A minibinder against a Flavobacterium T9SS type A sorting domain-containing protein

The target sequence, possibly one domain of the full protein, was: ANIFFDTNPAIVTNTFNTEFVAALGNSAFDSGSFMMVPNPASDFVQIYLQNNTESIKSILIHDVLGKTIKMIDEVNSNQTQINTSELSQGVYMIEITTNDGLKQVKKLVIK

The starting binder, 82 residues long, was: DLDDRILSRRELRRELTESLERIDELRADRERARRIYRRIMRYLRHYDPDVRRGARQFLIVHAQDAFGDPNFDREDFEPYLN

Co-folded model of the target and the binder:
Amino acid sequence: ANIFFDTNPAIVTNTFNTEFVAALGNSAFDSGSFMMVPNPASDFVQIYLQNNTESIKSILIHDVLGKTIKMIDEVNSNQTQINTSELSQGVYMIEITTNDGLKQVKKLVIK
Amino acid sequence: DLDDRILSRRELRRELTESLERIDELRADRERARRIYRRIMRYLRHYDPDVRRGARQFLIVHAQDAFGDPNFDREDFEPYLN
Repeated sequence: ANIFFDTNPAIVTNTFNTEFVAALGNSAFDSGSFMMVPNPASDFVQIYLQNNTESIKSILIHDVLGKTIKMIDEVNSNQTQINTSELSQGVYMIEITTNDGLKQVKKLVIK
Repeated sequence: DLDDRILSRRELRRELTESLERIDELRADRERARRIYRRIMRYLRHYDPDVRRGARQFLIVHAQDAFGDPNFDREDFEPYLN
């Protein structure tokens, strides 16, 4: 397979690119993703899964350069509230991992 | 200097932030959006794993928003993912 793809550089992918393409295609179309209310937020944000048969494993908050700002492990619920009062105004990325291993990311604006 | 200049972290933060705040305007200007996406895709190979994550999440968030837009053509971006 790799030898076949080496003859067409436009098709050649490494593990990183393959994982990115898969995540981009699947996550972009999954209507069962999570919601954040309110957004923009100031003191708190409620995060919940639209599918109540799934549970959140963990939540990460990153800045736009990918630095992890906050981590919440072992949520184990289909919803939770996050205190955002300590976050400066700006744009953040919220990444959730569900207990079945699905990762989803959305933008959160803090006002 | 079209697509070859490497942005500093400060410049990259500004680019990512402004693009995420103005996502609706980028949806309306397909050529501008393509230039931004092409630039950010280069950072998927950045030395710093945090920056790689930031670039990946930026592209995912834009793709999520763009796929809900009937004017978006996913095929415009797939060559940049390879």

The site on the target comprised strand residues H62, G90, V91, M93, E95 and V105 to K107, together with the loop from D63 to T68. The starting binder met it with helices 1 and 4, and also touched the target between F16 and F29. All structures and binding outcomes here were computed by a prediction model, and none was measured experimentally.

The first variant, R14E, reversed the charge of a helix 1 residue that had no steady contact with the target. Its affinity was estimated to be close to that of the starting design, which was retained. The glutamate made no steady contact either, which probably explains the indifference. Elsewhere, the binder's I60 gained contact with the target's A28, and its V61 lost contact with the target's V105.

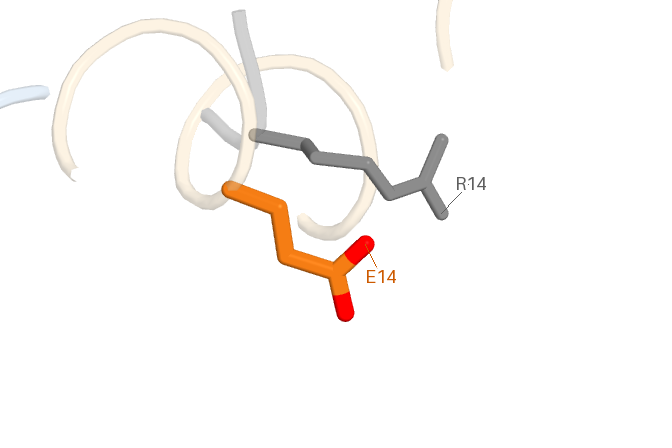
R14E, with no target residue near enough to draw; close-ups show the old side chain in gray, the new in orange and target residues in blue. Dashes in these pictures mark polar contacts in a single prediction; the text follows the consensus of the predictions, so the two can differ.

R56F put an aromatic ring on helix 4, replacing another arginine without a steady target contact. Predicted affinity fell far below that of the starting design. The model could not place this variant reliably on the target, and the old contacts offer no explanation.

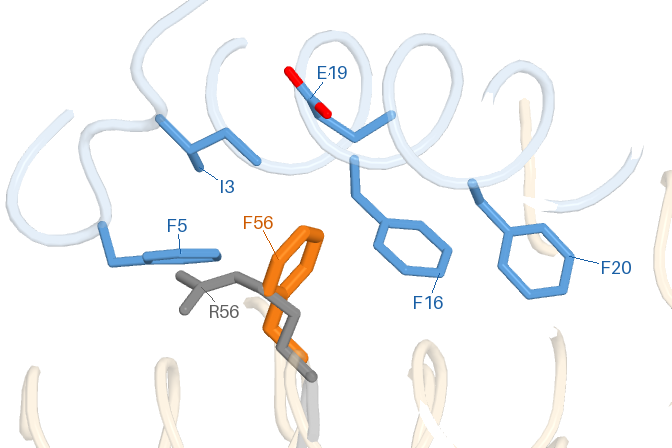
R56F with the target's I3, F5, F16, E19 and F20.

R53E reversed a charge on helix 4, where the arginine lay against the target's H62 and G66 and hydrogen-bonded to the G66 backbone. The interface was predicted to become much weaker. No dependable binding arrangement emerged. Glutamate is shorter and cannot donate a hydrogen bond to a backbone carbonyl, so it probably could not do the arginine's job.

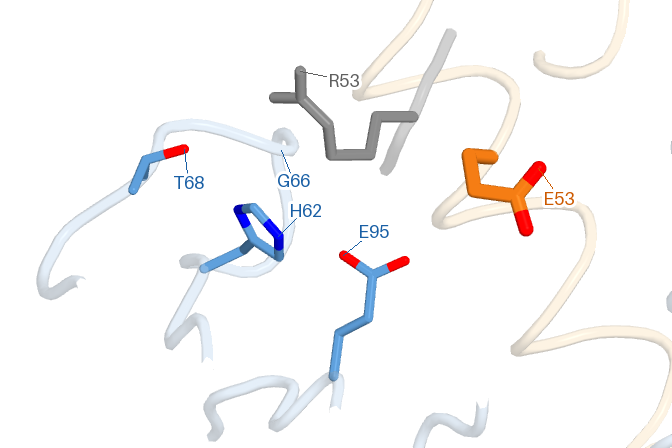
R53E laid onto the earlier pose, with the target's H62, G66, T68 and E95.

F67P replaced a binder loop residue that rested on the target's F29. This variant was expected to bind more tightly and became the best design so far. The proline had no steady target contact, but the binder shifted. Its R9 now touched the target's L65, and its D65 formed a salt bridge with the target's K107. The binder's L20 stopped packing against the target's M93 and K107, and its V51 lost a backbone hydrogen bond to the target's L65. Removing the ring or stiffening the loop may have favored the new position.

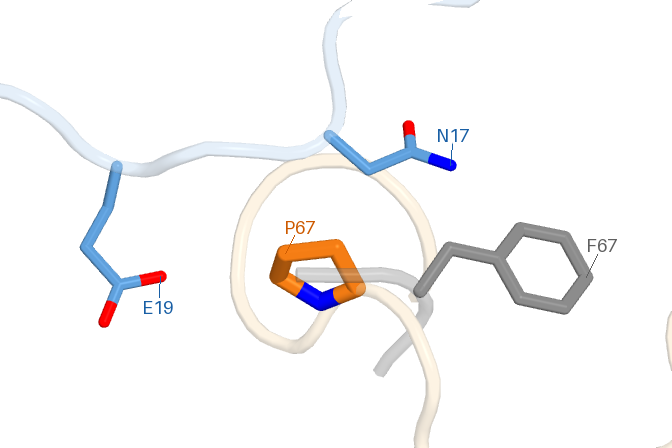
F67P, with the old binder laid onto the new pose, beside the target's N17 and E19.

L16V, made on the F67P design, shortened a helix 1 leucine that packed against the target's V64. Its affinity was estimated to be far lower than that of the best design so far. The model found no convincing placement. Valine is still hydrophobic, but it reaches less far and suits helices less well, and either could have spoiled the fit.

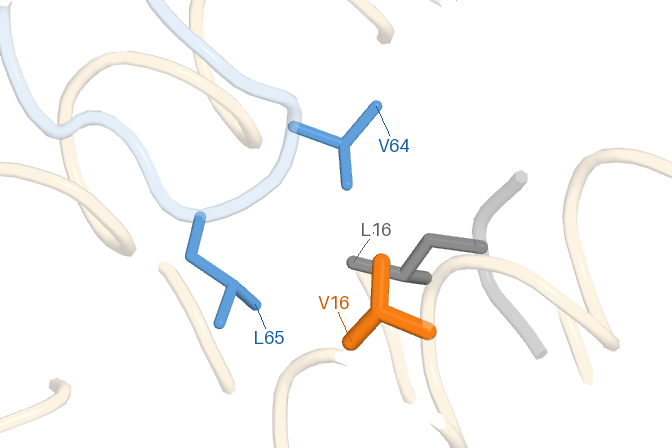
L16V laid onto the earlier pose, with the target's V64 and L65.

V61Q changed a helix 4 valine nestled against the target's M93, K106 and K107. Predicted affinity decreased sharply, and the binder's position became uncertain. Methionine and the hydrocarbon stems of lysines offer a greasy surface, which probably suited compact valine better than a longer, polar amide.

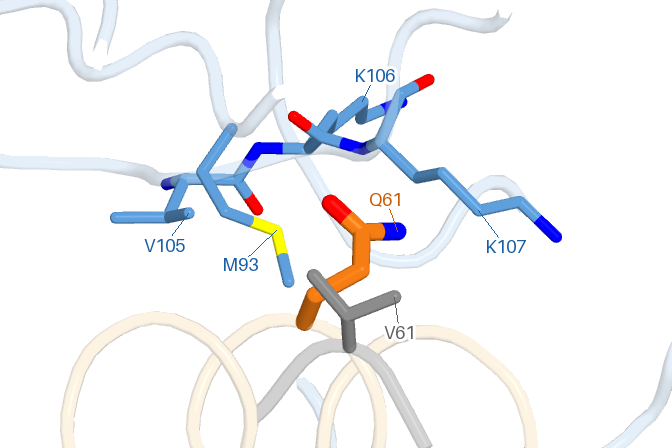
V61Q laid onto the earlier pose, with the target's M93, V105, K106 and K107.

L20W enlarged a helix 1 residue that touched the target's V91 and hydrogen-bonded through its backbone to the target's K107. The modelled interface became much weaker, with no reliable arrangement of the two proteins. Tryptophan retains the backbone atoms for that bond, so the likelier problem was fitting its large ring where leucine had been.

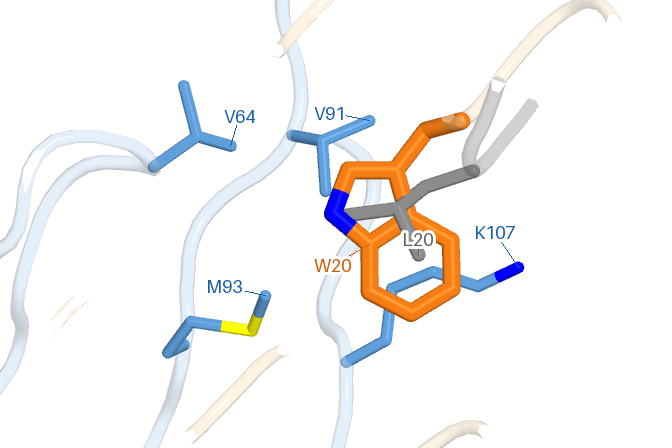
L20W laid onto the earlier pose, with the target's V64, V91, M93 and K107.

D65A removed the helix 4 carboxylate that paired with the target's K107. The binder was expected to bind far less tightly, and it could not be docked with confidence. Alanine cannot form a salt bridge, which suggests that this charge pair helped hold the shifted binder in place.

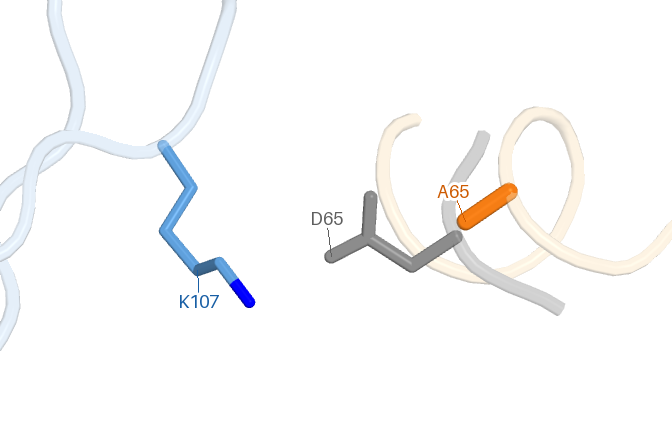
D65A laid onto the earlier pose, with the target's K107.

L16P returned to the binder leucine that lay on the target's V64. The estimated affinity was far below that of the best design so far, and no trustworthy complex resulted. Proline lacks both leucine's reach and the backbone NH that a helix needs, so it may have distorted helix 1 as well as giving up the contact.

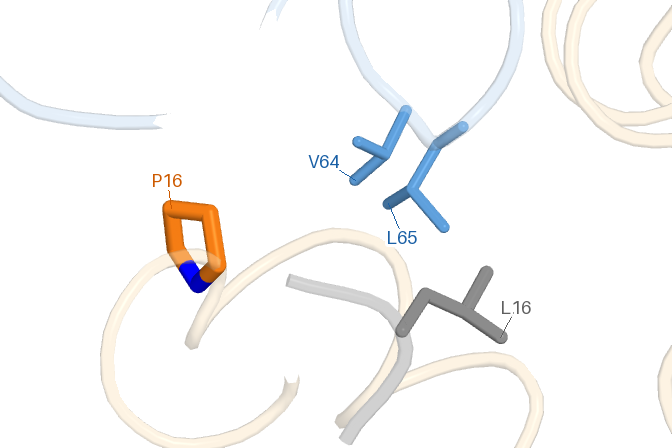
L16P laid onto the earlier pose, with the target's V64 and L65.

L16D put a negative charge at the same position, opposite the target's V64. Predicted affinity dropped steeply. The aspartate made no steady contact, and the binder moved. Its E21 met the target's V64, its D24 paired with K107, and its Q57 hydrogen-bonded to H62. Meanwhile, the binder's R13 lost both its salt bridge to the target's D63 and its packing on L65, and the binder's T17 left the target's V91. The new contacts evidently did not compensate. Together, the replacements at position 16 suggest a need for leucine's hydrophobic reach within a regular helix.

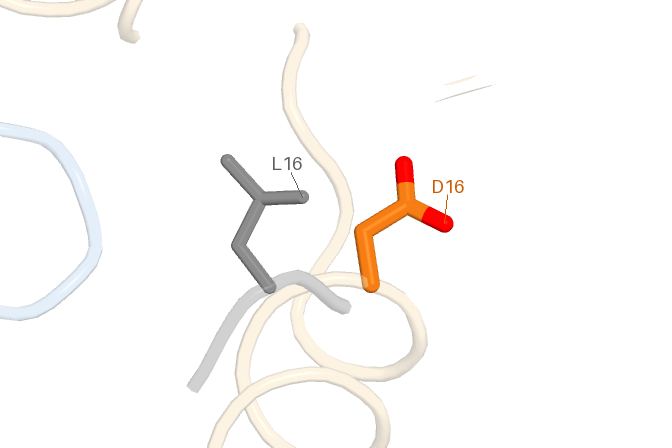
L16D, with the old binder laid onto the new pose and no target residue close enough to draw.

F58L trimmed a helix 4 phenylalanine that only grazed the target's M93. The interface was predicted to weaken greatly, and the model settled on no clear placement. So faint a contact hardly explains this, although the ring may have supported the binder's own fold.

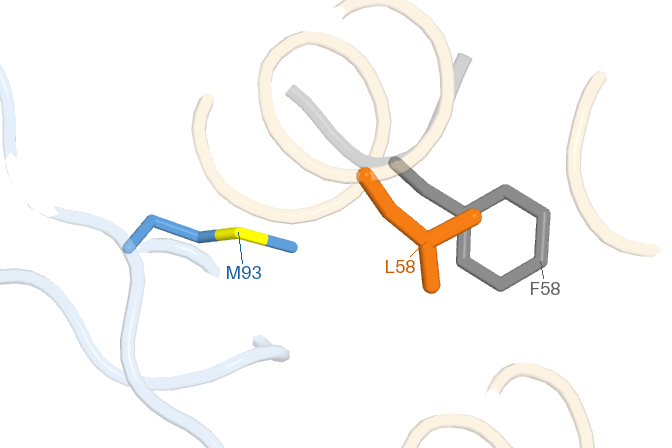
F58L laid onto the earlier pose, with the target's M93.

D65W put a bulky ring in place of the binder's salt-bridge partner for the target's K107. Binding was expected to be much looser, and the complex was again poorly defined. Small alanine and large tryptophan had fared alike, pointing to the missing carboxylate as the likely common cause.

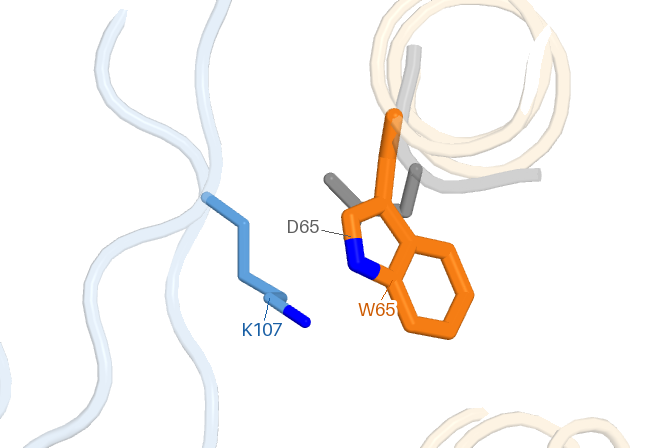
D65W laid onto the earlier pose, with the target's K107.

L20G removed the binder side chain that packed on the target's V91, beside the backbone hydrogen bond to K107. Its affinity was estimated to be much lower than that of the best design so far, with no credible docking position. Glycine offers no side chain for packing and tends to loosen helices. Taken with L20W, this suggests that a medium-sized hydrophobic residue fits best.

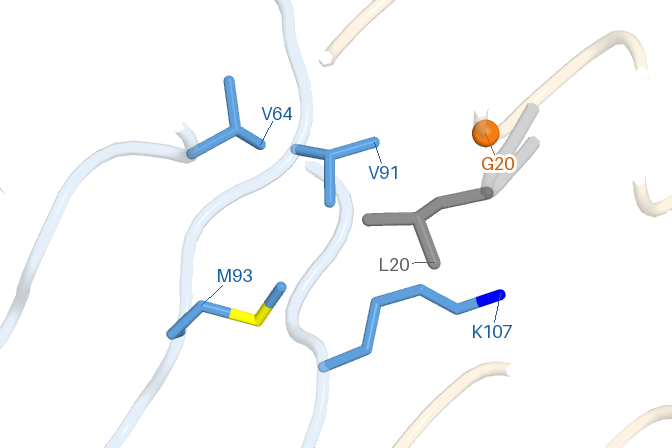
L20G laid onto the earlier pose, with the target's V64, V91, M93 and K107.

D50N neutralized a helix 4 aspartate lying against the target's G66 and K67. Predicted affinity increased, and F67P+D50N became the best design so far. Asparagine touched the same residues, so the contacts do not explain the gain. It keeps aspartate's shape, and a neutral amide may cost less to bury partly against the loop.

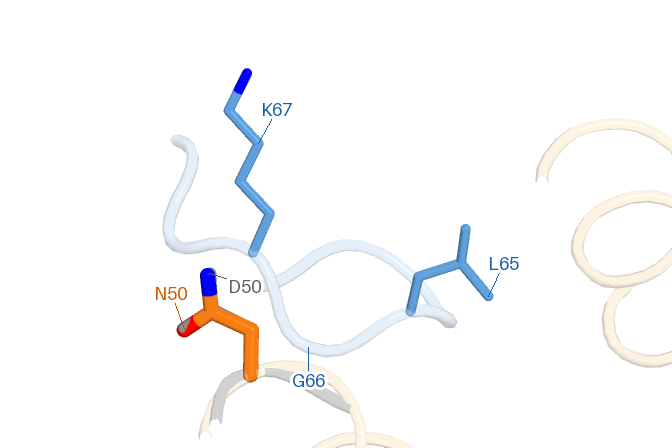
D50N with the target's L65, G66 and K67.

N50S then shortened that asparagine, still beside the target's G66 and K67. The modelled interface became far weaker, and the binder had no dependable placement. Serine is also neutral and polar, so losing the charge was apparently not enough. The length shared by aspartate and asparagine probably mattered too.

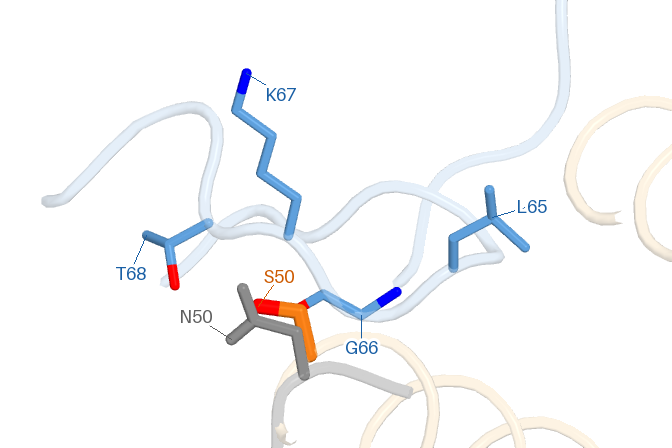
N50S laid onto the earlier pose, with the target's L65, G66, K67 and T68.

I60V took one carbon from a helix 4 isoleucine that packed against the target's V105. The variant was expected to bind far less tightly than the best design so far. Valine still touched V105, while the binder's L20 regained the target's M93 and its V51 regained the backbone hydrogen bond to the target's L65. The contacts alone do not explain the drop, though the smaller side chain may have packed less snugly.

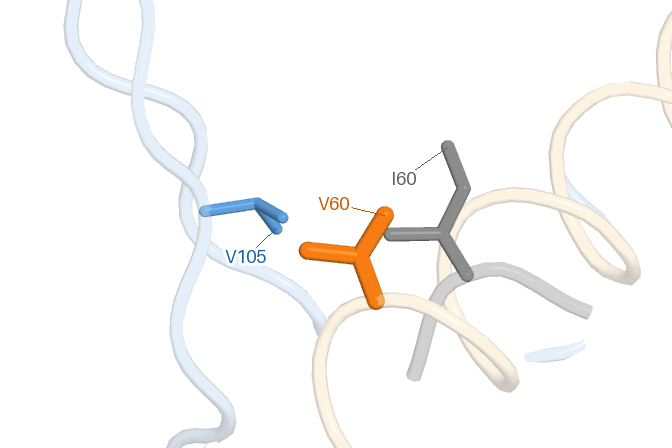
I60V with the target's V105.

The best design overall was F67P+D50N, which had a confidently modelled interface and was predicted to bind far better than the starting design. Its sequence was: DLDDRILSRRELRRELTESLERIDELRADRERARRIYRRIMRYLRHYDPNVRRGARQFLIVHAQDAPGDPNFDREDFEPYLN

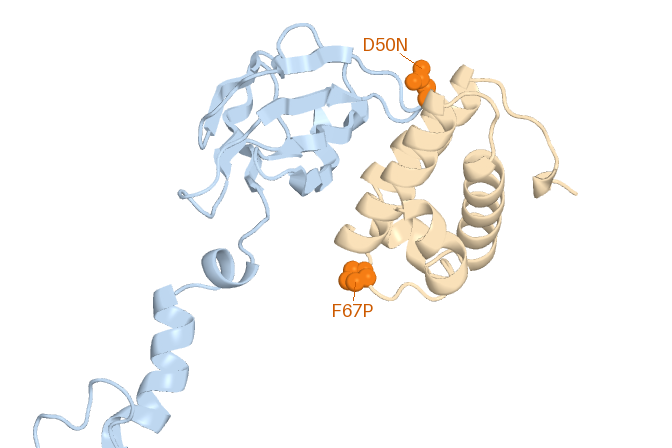
The final complex, with the target in pale blue, the binder in pale orange and the side chains changed from the start as orange spheres.

For this target, the predictions favor well-fitted hydrophobic side chains surrounded by polar anchors. On binder helix 1, they favor leucine at 16 against the target's V64 and leucine at 20 against V91. The binder's R9, L12 and R13 covered the target's L65, with R13 also pairing with D63, but these positions were not varied. On helix 4, the predictions favor isoleucine at 60 against the target's V105 and valine at 61 against M93, K106 and K107. The preferred polar residues are asparagine at binder position 50 beside the target's G66 and K67, arginine at 53 for the G66 backbone, and aspartate at 65 for K107. Proline is preferred to phenylalanine at binder loop position 67.

The predictions argue against shrinking binder positions 16, 20, 50 or 60, putting tryptophan at 20, proline or aspartate at 16, or glutamine at 61, and giving up the native charges at 53 or 65. They also favor keeping the binder's R56 and F58, whose replacements were costly even though neither had much contact with the target.